Designing a two-helix binder against a sand fly HE1-type protein

The target was a putative major epididymal secretory protein HE1 from Phlebotominae, the sand flies. Its sequence, which may be one domain of the protein, was: MLRYLILAAFIPAILATEGVTTCAAGHDSPIQVTVEGCPVAPCDITLGGEAIMRVVFQAYQDIPSFSPRTIAFLLGIPVPYTLPPEIVNHACDHLEDGECPIPYGTVVTYVFRLPVGPNYPPTNNLQIELSLMDPSNNVINCVRVPINAVP
The binder was a 92-residue minibinder, and its starting sequence was: NPANMPENERPTRRELDDTMEQLRRLYFYYLRQIIADKRAGEDTEEDLEQLLELVERFRRPMIALARRRDREDVRRRFRRIRREIIRQYRNN

The predicted pose of the binder on its target:
Amino acid sequence: MLRYLILAAFIPAILATEGVTTCAAGHDSPIQVTVEGCPVAPCDITLGGEAIMRVVFQAYQDIPSFSPRTIAFLLGIPVPYTLPPEIVNHACDHLEDGECPIPYGTVVTYVFRLPVGPNYPPTNNLQIELSLMDPSNNVINCVRVPINAVP
Amino acid sequence: NPANMPENERPTRRELDDTMEQLRRLYFYYLRQIIADKRAGEDTEEDLEQLLELVERFRRPMIALARRRDREDVRRRFRRIRREIIRQYRNN
């Protein structure tokens, strides 16, 4: 009995990726961001593959729907990157534990996929800024994740 | 602020070369897409202008970051990259 209680008390909260950062001042951050297979940023993403990011956030107002917006930075300078329309247009279908509309006060987990094309050049020191946008183009929350695009 | 960085904290020649090569590969990745669109009959002049502006956006920060002895080489490499982008676009 006591041994099981001690073991349960020592299970660490190990789901968050270390080294994710905030966006511009005034934007809310998610409660937690976990990049699959990446305990510590920068996260390696294989060319032709994808990063899978679990974004835990709380609704600070009713959210009828939302969409991801991604800006890629190299050395702090924006570089072209376009999310596929099916990722942009179907974000509500990728809530692990909820659905749109998301009521005020609800905590949900969004599973975001960031594809990297097979012909993309190997690139270190990228930052991916992920913003979740409401239908009025307001930022619900924002996070920056250091990545490397690797062969 | 790169202007105030001590010289020994600035990129080494090898680190600078690796970064410049990474940038060159990225610019030519975008250029190949532009040329493919041009060959398909699309109007790509604005896409080329946007690519050249991207090259220019990296030029000043890279010069400012470089060690004093490496700055002219960085300027020269950016001039060569720009000329080669234009040449390949016009010839394809």

The structures and the outcomes below were all computed; nothing here was measured in an assay.

The site on the target was mostly greasy. It was built from L74 in a strand, a loop running through L75, I77, P78, V79 and P80, and a second loop from N119 to N124 that carried Y120, P121, P122 and T123. The binder met it with two helices. On helix 1, L23 packed against the target's L74, L26 against V79, Y120 and P121, and Y29 against N119, Y120 and P121. Y30 packed on P80 and hydrogen-bonded to its backbone, while Q22 touched T123 and hydrogen-bonded to the backbone of N124. On helix 2, R57 lay on I77, and F58 covered L74, L75, I77 and V79. Each candidate below was built from the best design so far, called the parent.

The first candidate carried one swap, L23Y, on helix 1. The short version for L23Y: likely much worse binding. In the parent, L23 rested on the target's L74. With tyrosine there, the model settled on no reliable placement of the binder, so no new contacts could be read. A plausible reason is that tyrosine was too bulky, and its hydroxyl too polar, for a spot where leucine had met leucine. The starting design remained the parent.

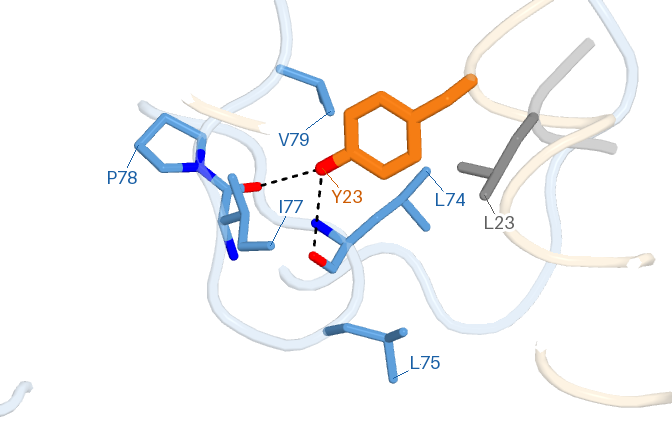
Close-up of L23Y, with the old side chain in gray, the new one in orange and the target's L74, L75, I77, P78 and V79 in blue. The close-ups each come from a single predicted structure, whose polar contacts are dashed; the description keeps to bonds found in a majority of the models.

The next candidate combined T19N and L23A on helix 1 with P61L on helix 2. This variant was set against the parent, and its predicted binding to the target was superior. N19 now packed on the target's L75, which T19 had only grazed. A23 gave up most of the contact with L74, while L61 packed on I77, where P61 had made only slight contact. Elsewhere, R25 gained packing on P121 and a hydrogen bond to the backbone of P122, and Y30 reached V79. Leucine's larger greasy side chain probably suited I77, but the three swaps came together and none can claim the gain alone. All three were carried forward.

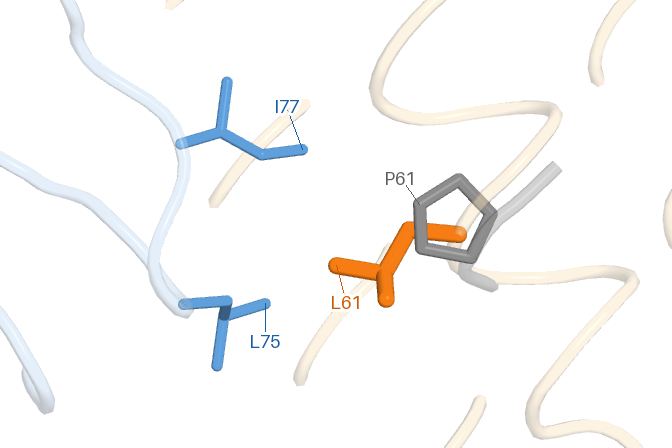
Close-up of P61L, with the target's L75 and I77.

From that new parent came L26I and Y29M on helix 1, with F58W on helix 2. Predicted binding to the target under L26I, Y29M and F58W was badly impaired. In the parent, L26 packed on the target's L74, Y120 and P121, Y29 on N119, Y120 and P121, and F58 on L74, I77 and V79. The model found no trustworthy pose for the variant, so the replacements' contacts are unknown. All three positions sat in the center of the interface, and changing them at once may have cost too much of its fit. The swaps can't be separated, and the parent stood.

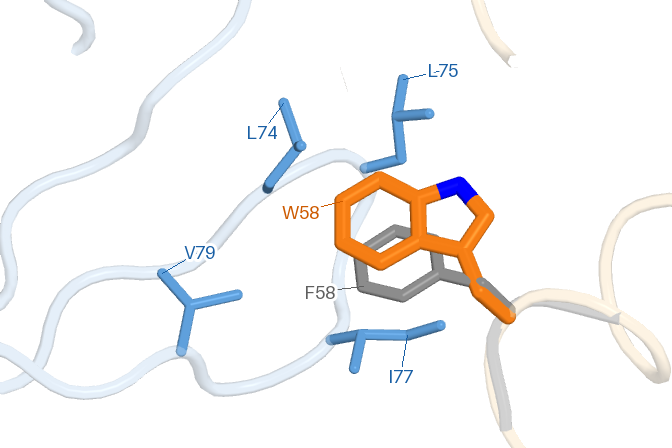
Close-up of F58W, the variant laid onto the earlier design's pose, with the target's L74, L75, I77 and V79.

Four swaps on helix 1 followed: N19V, Q22S, R25V and Y29L. The short version for this set: likely far worse binding. Before the swaps, N19 packed on the target's L75, Q22 packed on N124 and hydrogen-bonded to its backbone, R25 packed on P121 and hydrogen-bonded to the backbone of P122, and Y29 covered N119, Y120 and P121. Again no dependable pose emerged. Valine can't form a side-chain hydrogen bond as arginine does, and leucine has no aromatic ring, so lost polar and aromatic contacts may have contributed. The parent was kept.

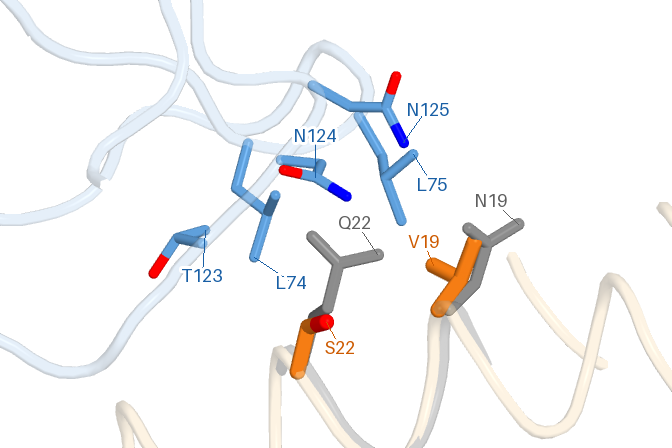
Close-up of N19V and Q22S, the variant laid onto the earlier design's pose, with the target's L74, L75, T123, N124 and N125.

Then came a single swap, Y27L, on helix 1. The Y27L variant was compared with the parent, and its binding was predicted to be superior. Neither the old tyrosine nor the new leucine held a steady contact with the target, so the interface doesn't explain the gain. It is a useful reminder that a residue away from the target can still matter to a prediction. L27 was carried forward.

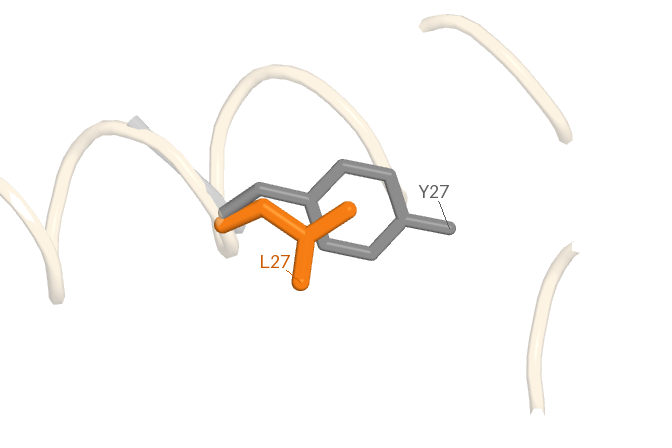
Close-up of Y27L, with no target residue close enough to be drawn.

The following candidate joined Q22K and L26V on helix 1 to F58Y on helix 2. Predicted binding to the target under Q22K, L26V and F58Y was severely impaired. K22 hydrogen-bonded to the target's N124 and N125, and Y58 kept the packing of F58, added L75 and gained a hydrogen bond to the backbone of L74. V26, however, held only L74, where L26 had also covered V79, Y120 and P121. Valine's shorter side chain probably left that greasy surface less covered, though the three swaps weren't tested apart. The parent was unchanged.

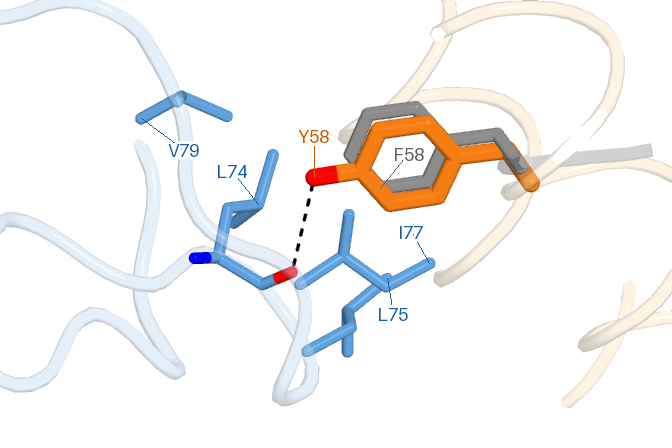
Close-up of F58Y, with the target's L74, L75, I77 and V79.

Next, R25I, L26R and R32K on helix 1 were combined with F58W on helix 2. The short version for these four swaps: likely far worse binding. The binder took up a different pose. R26 formed a salt bridge with the target's D44, hydrogen-bonded to N124 and packed on N148 and V150, leaving the old partners of L26. I25 had no steady contact in place of R25's hold on P121 and P122, K32 lost a faint touch on N119, and W58 sat on P122 instead of L74, I77 and V79. Putting a charged side chain where a greasy one had been may have favored the shift, but the set can't be untangled. The parent stayed in place.

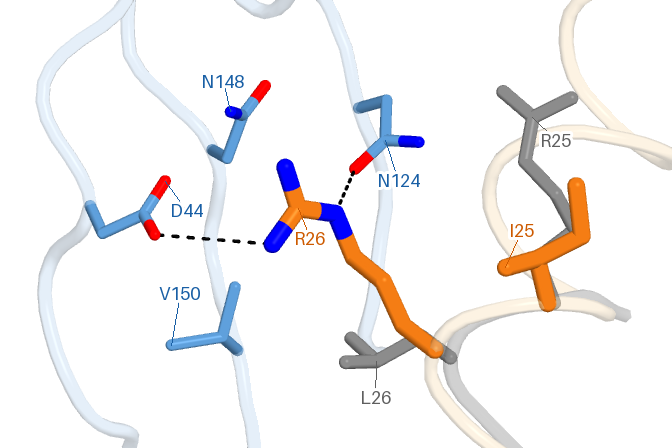
Close-up of L26R and R25I, the old binder laid onto the new pose, with the target's D44, N124, N148 and V150.

Another candidate carried Q22K, L26F and Y30F, all on helix 1. It was set against the parent, and its predicted binding was inferior. F26 kept every contact of L26 and added the target's T123 and L126. K22 hydrogen-bonded to N124 but no longer packed on it. F30 still packed on V79 and P80 but lost the hydrogen bond to the backbone of P80, since phenylalanine lacks tyrosine's hydroxyl. R25 also let go of P121, and L54 of V79. Those losses may have outweighed the wider reach of F26. The parent was retained.

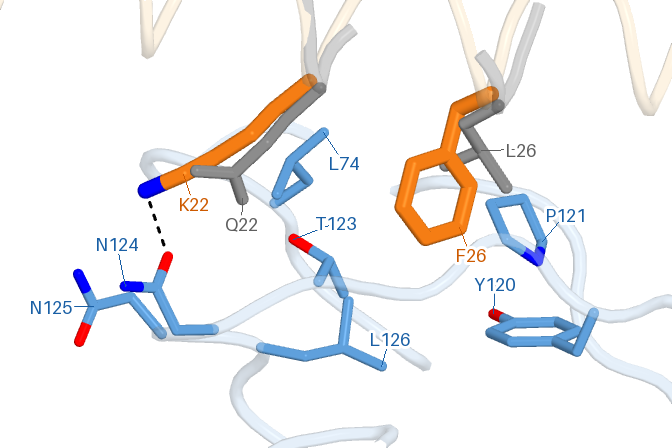
Close-up of L26F and Q22K, with the target's L74, Y120, P121, T123, N124, N125 and L126.

After that came D17N, N19T, Q22M and A23I, again all on helix 1. Predicted binding to the target under this set was improved. M22 packed on the target's L74, T123 and N124, replacing Q22's packing on N124 and its hydrogen bond to that residue's backbone. I23 packed on L75, while T19 merely skimmed it, and position 17 had no steady contact before or after. There were costs: R25 lost P121 and P122, and L26 lost L74. More greasy surface at positions 22 and 23 probably suited the leucines there, though no single swap was isolated. All four went into the new parent.

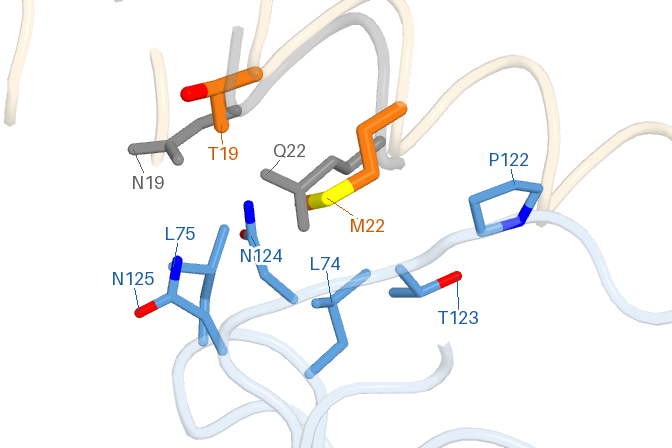
Close-up of Q22M and N19T, with the target's L74, L75, P122, T123, N124 and N125.

The new parent was then given M22T and Y30L on helix 1 and F58M on helix 2. The short version for M22T, Y30L and F58M: likely far worse binding. T22 kept only the target's T123, losing L74 and N124. L30 kept P80 but lost V79 and the hydrogen bond to the backbone of P80, and M58 kept L74 and I77 but lost V79. All three positions gave up contact, which fits the result without showing which loss mattered most. The parent held.

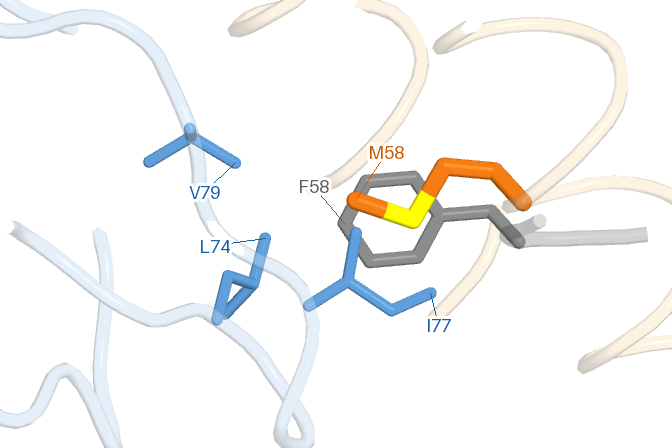
Close-up of F58M, with the target's L74, I77 and V79.

L26F on helix 1 was next joined to R57Y and F58I on helix 2. This variant was weighed against the parent, and its predicted binding was far inferior. The parent's L26 packed on the target's V79, Y120 and P121, R57 on I77, and F58 on L74, I77 and V79. No confident placement was found for the variant. Isoleucine lacks the ring of phenylalanine and may have filled the site at 58 less well, but the other swaps could equally be to blame. Nothing was carried forward.

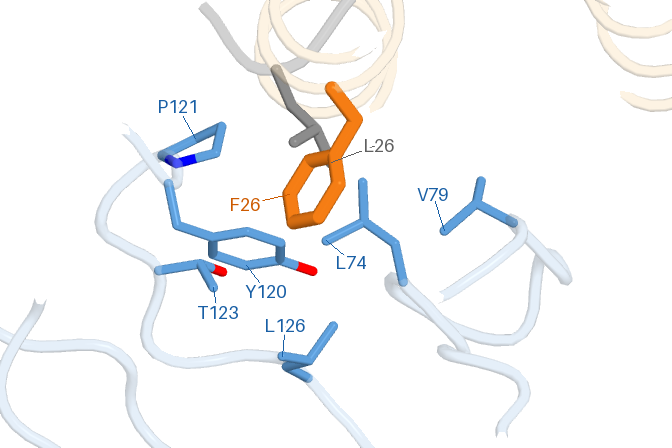
Close-up of L26F, with the target's L74, V79, Y120, P121, T123 and L126.

A set of four came next: L26Y and Y30M on helix 1, L54M and L61A on helix 2. Predicted binding to the target under these swaps was heavily impaired. Y26 kept its partners and added packing on the target's L74 and a hydrogen bond to Y120, and M54 still packed on V79. M30 lost V79 and the hydrogen bond to the backbone of P80, while A61 lost L75 and only grazed I77. Alanine's small side chain probably left a gap there, one possible cost among several. The parent was kept.

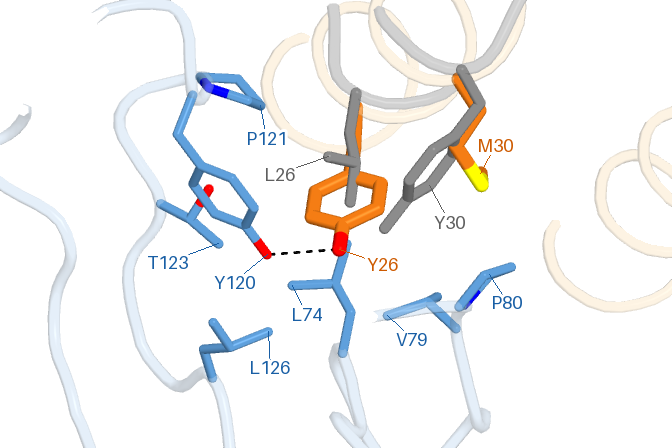
Close-up of L26Y and Y30M, with the target's L74, V79, P80, Y120, P121, T123 and L126.

M22Q and Y29Q on helix 1 were then tried with F58L on helix 2. The short version for M22Q, Y29Q and F58L: likely far worse binding. In the parent, M22 packed on the target's L74, T123 and N124, Y29 on N119, Y120 and P121, and F58 on L74, I77 and V79. The variant gave no reliable pose. Two polar glutamines in place of methionine and tyrosine may have weakened a largely greasy contact, but F58L came along too. The parent remained.

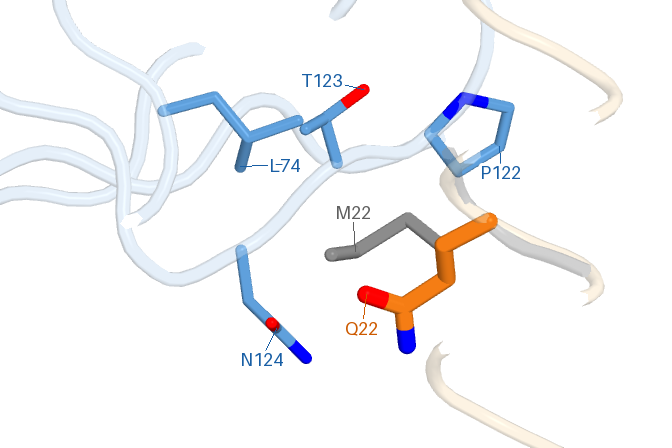
Close-up of M22Q, the variant laid onto the earlier design's pose, with the target's L74, P122, T123 and N124.

L61M, on helix 2, was tested alone. The L61M variant was judged against the parent, and its binding was predicted to be inferior. M61 packed on the target's L75 and I77, exactly as L61 had, so the contacts don't explain the drop. L61 stayed.

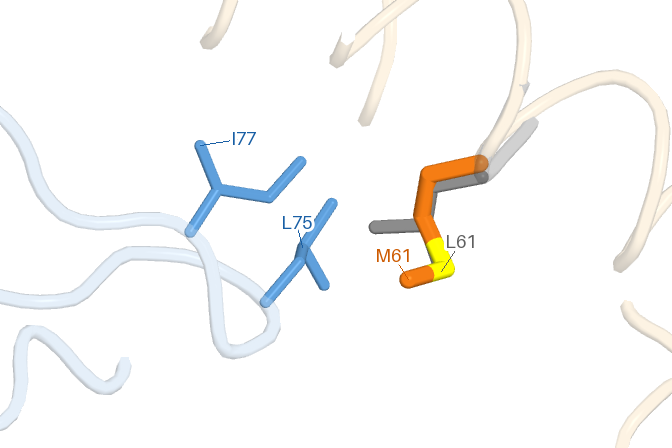
Close-up of L61M, with the target's L75 and I77.

F58L, on helix 2, was also tested alone. Predicted binding to the target under F58L was greatly impaired. L58 kept the target's I77 but lost L74 and V79. Leucine is smaller than phenylalanine and has no ring, so it probably covered too little of the patch. Here the loss belongs to one swap, and the parent was unchanged.

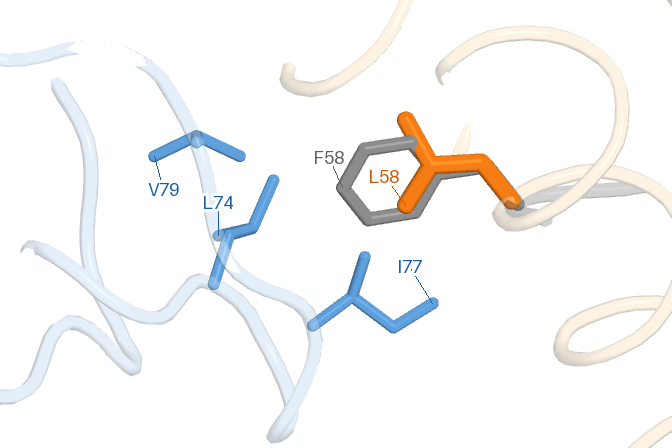
Close-up of F58L, with the target's L74, I77 and V79.

The best design was therefore the parent set by D17N, N19T, Q22M and A23I. Position 19 had returned to its original threonine, so it differed from the start by D17N, Q22M, L23I, Y27L and P61L. Its binding was predicted to be far better than the starting design's, with a confident modeled interface. Its sequence was: NPANMPENERPTRRELNDTMEMIRRLLFYYLRQIIADKRAGEDTEEDLEQLLELVERFRRLMIALARRRDREDVRRRFRRIRREIIRQYRNN

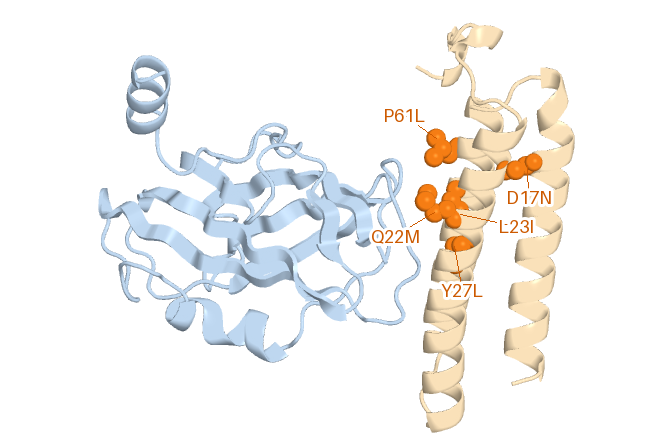
The whole final complex, with the target in pale blue, the binder in pale orange and the side chains that differ from the start as orange spheres.

What did this target want from a binder? The predictions favored a broad greasy surface on two helices. The clearest lesson was at 58, where phenylalanine covered the target's L74, I77 and V79: leucine alone was far worse, and every other replacement appeared only in losing sets. At 61, leucine served best; methionine alone was worse despite equal contacts, and alanine fell in a losing set. Position 22 favored methionine over the polar glutamine, and 23 accepted isoleucine but not tyrosine, though the gains at both came in groups.

Leucine at 26, against V79, Y120 and P121, and tyrosine at 29, against N119, Y120 and P121, were never improved upon. Neither was tyrosine at 30, which packed on V79 and P80 and hydrogen-bonded to the backbone of P80. Their replacements always came with other swaps, so keeping them is prudent rather than proven. The predictions advise against shrinking F58, placing a bulky tyrosine at 23, or changing several core residues at once. They also advise against judging by contacts alone: Y27L helped without touching the target, and some losing candidates had gained contacts.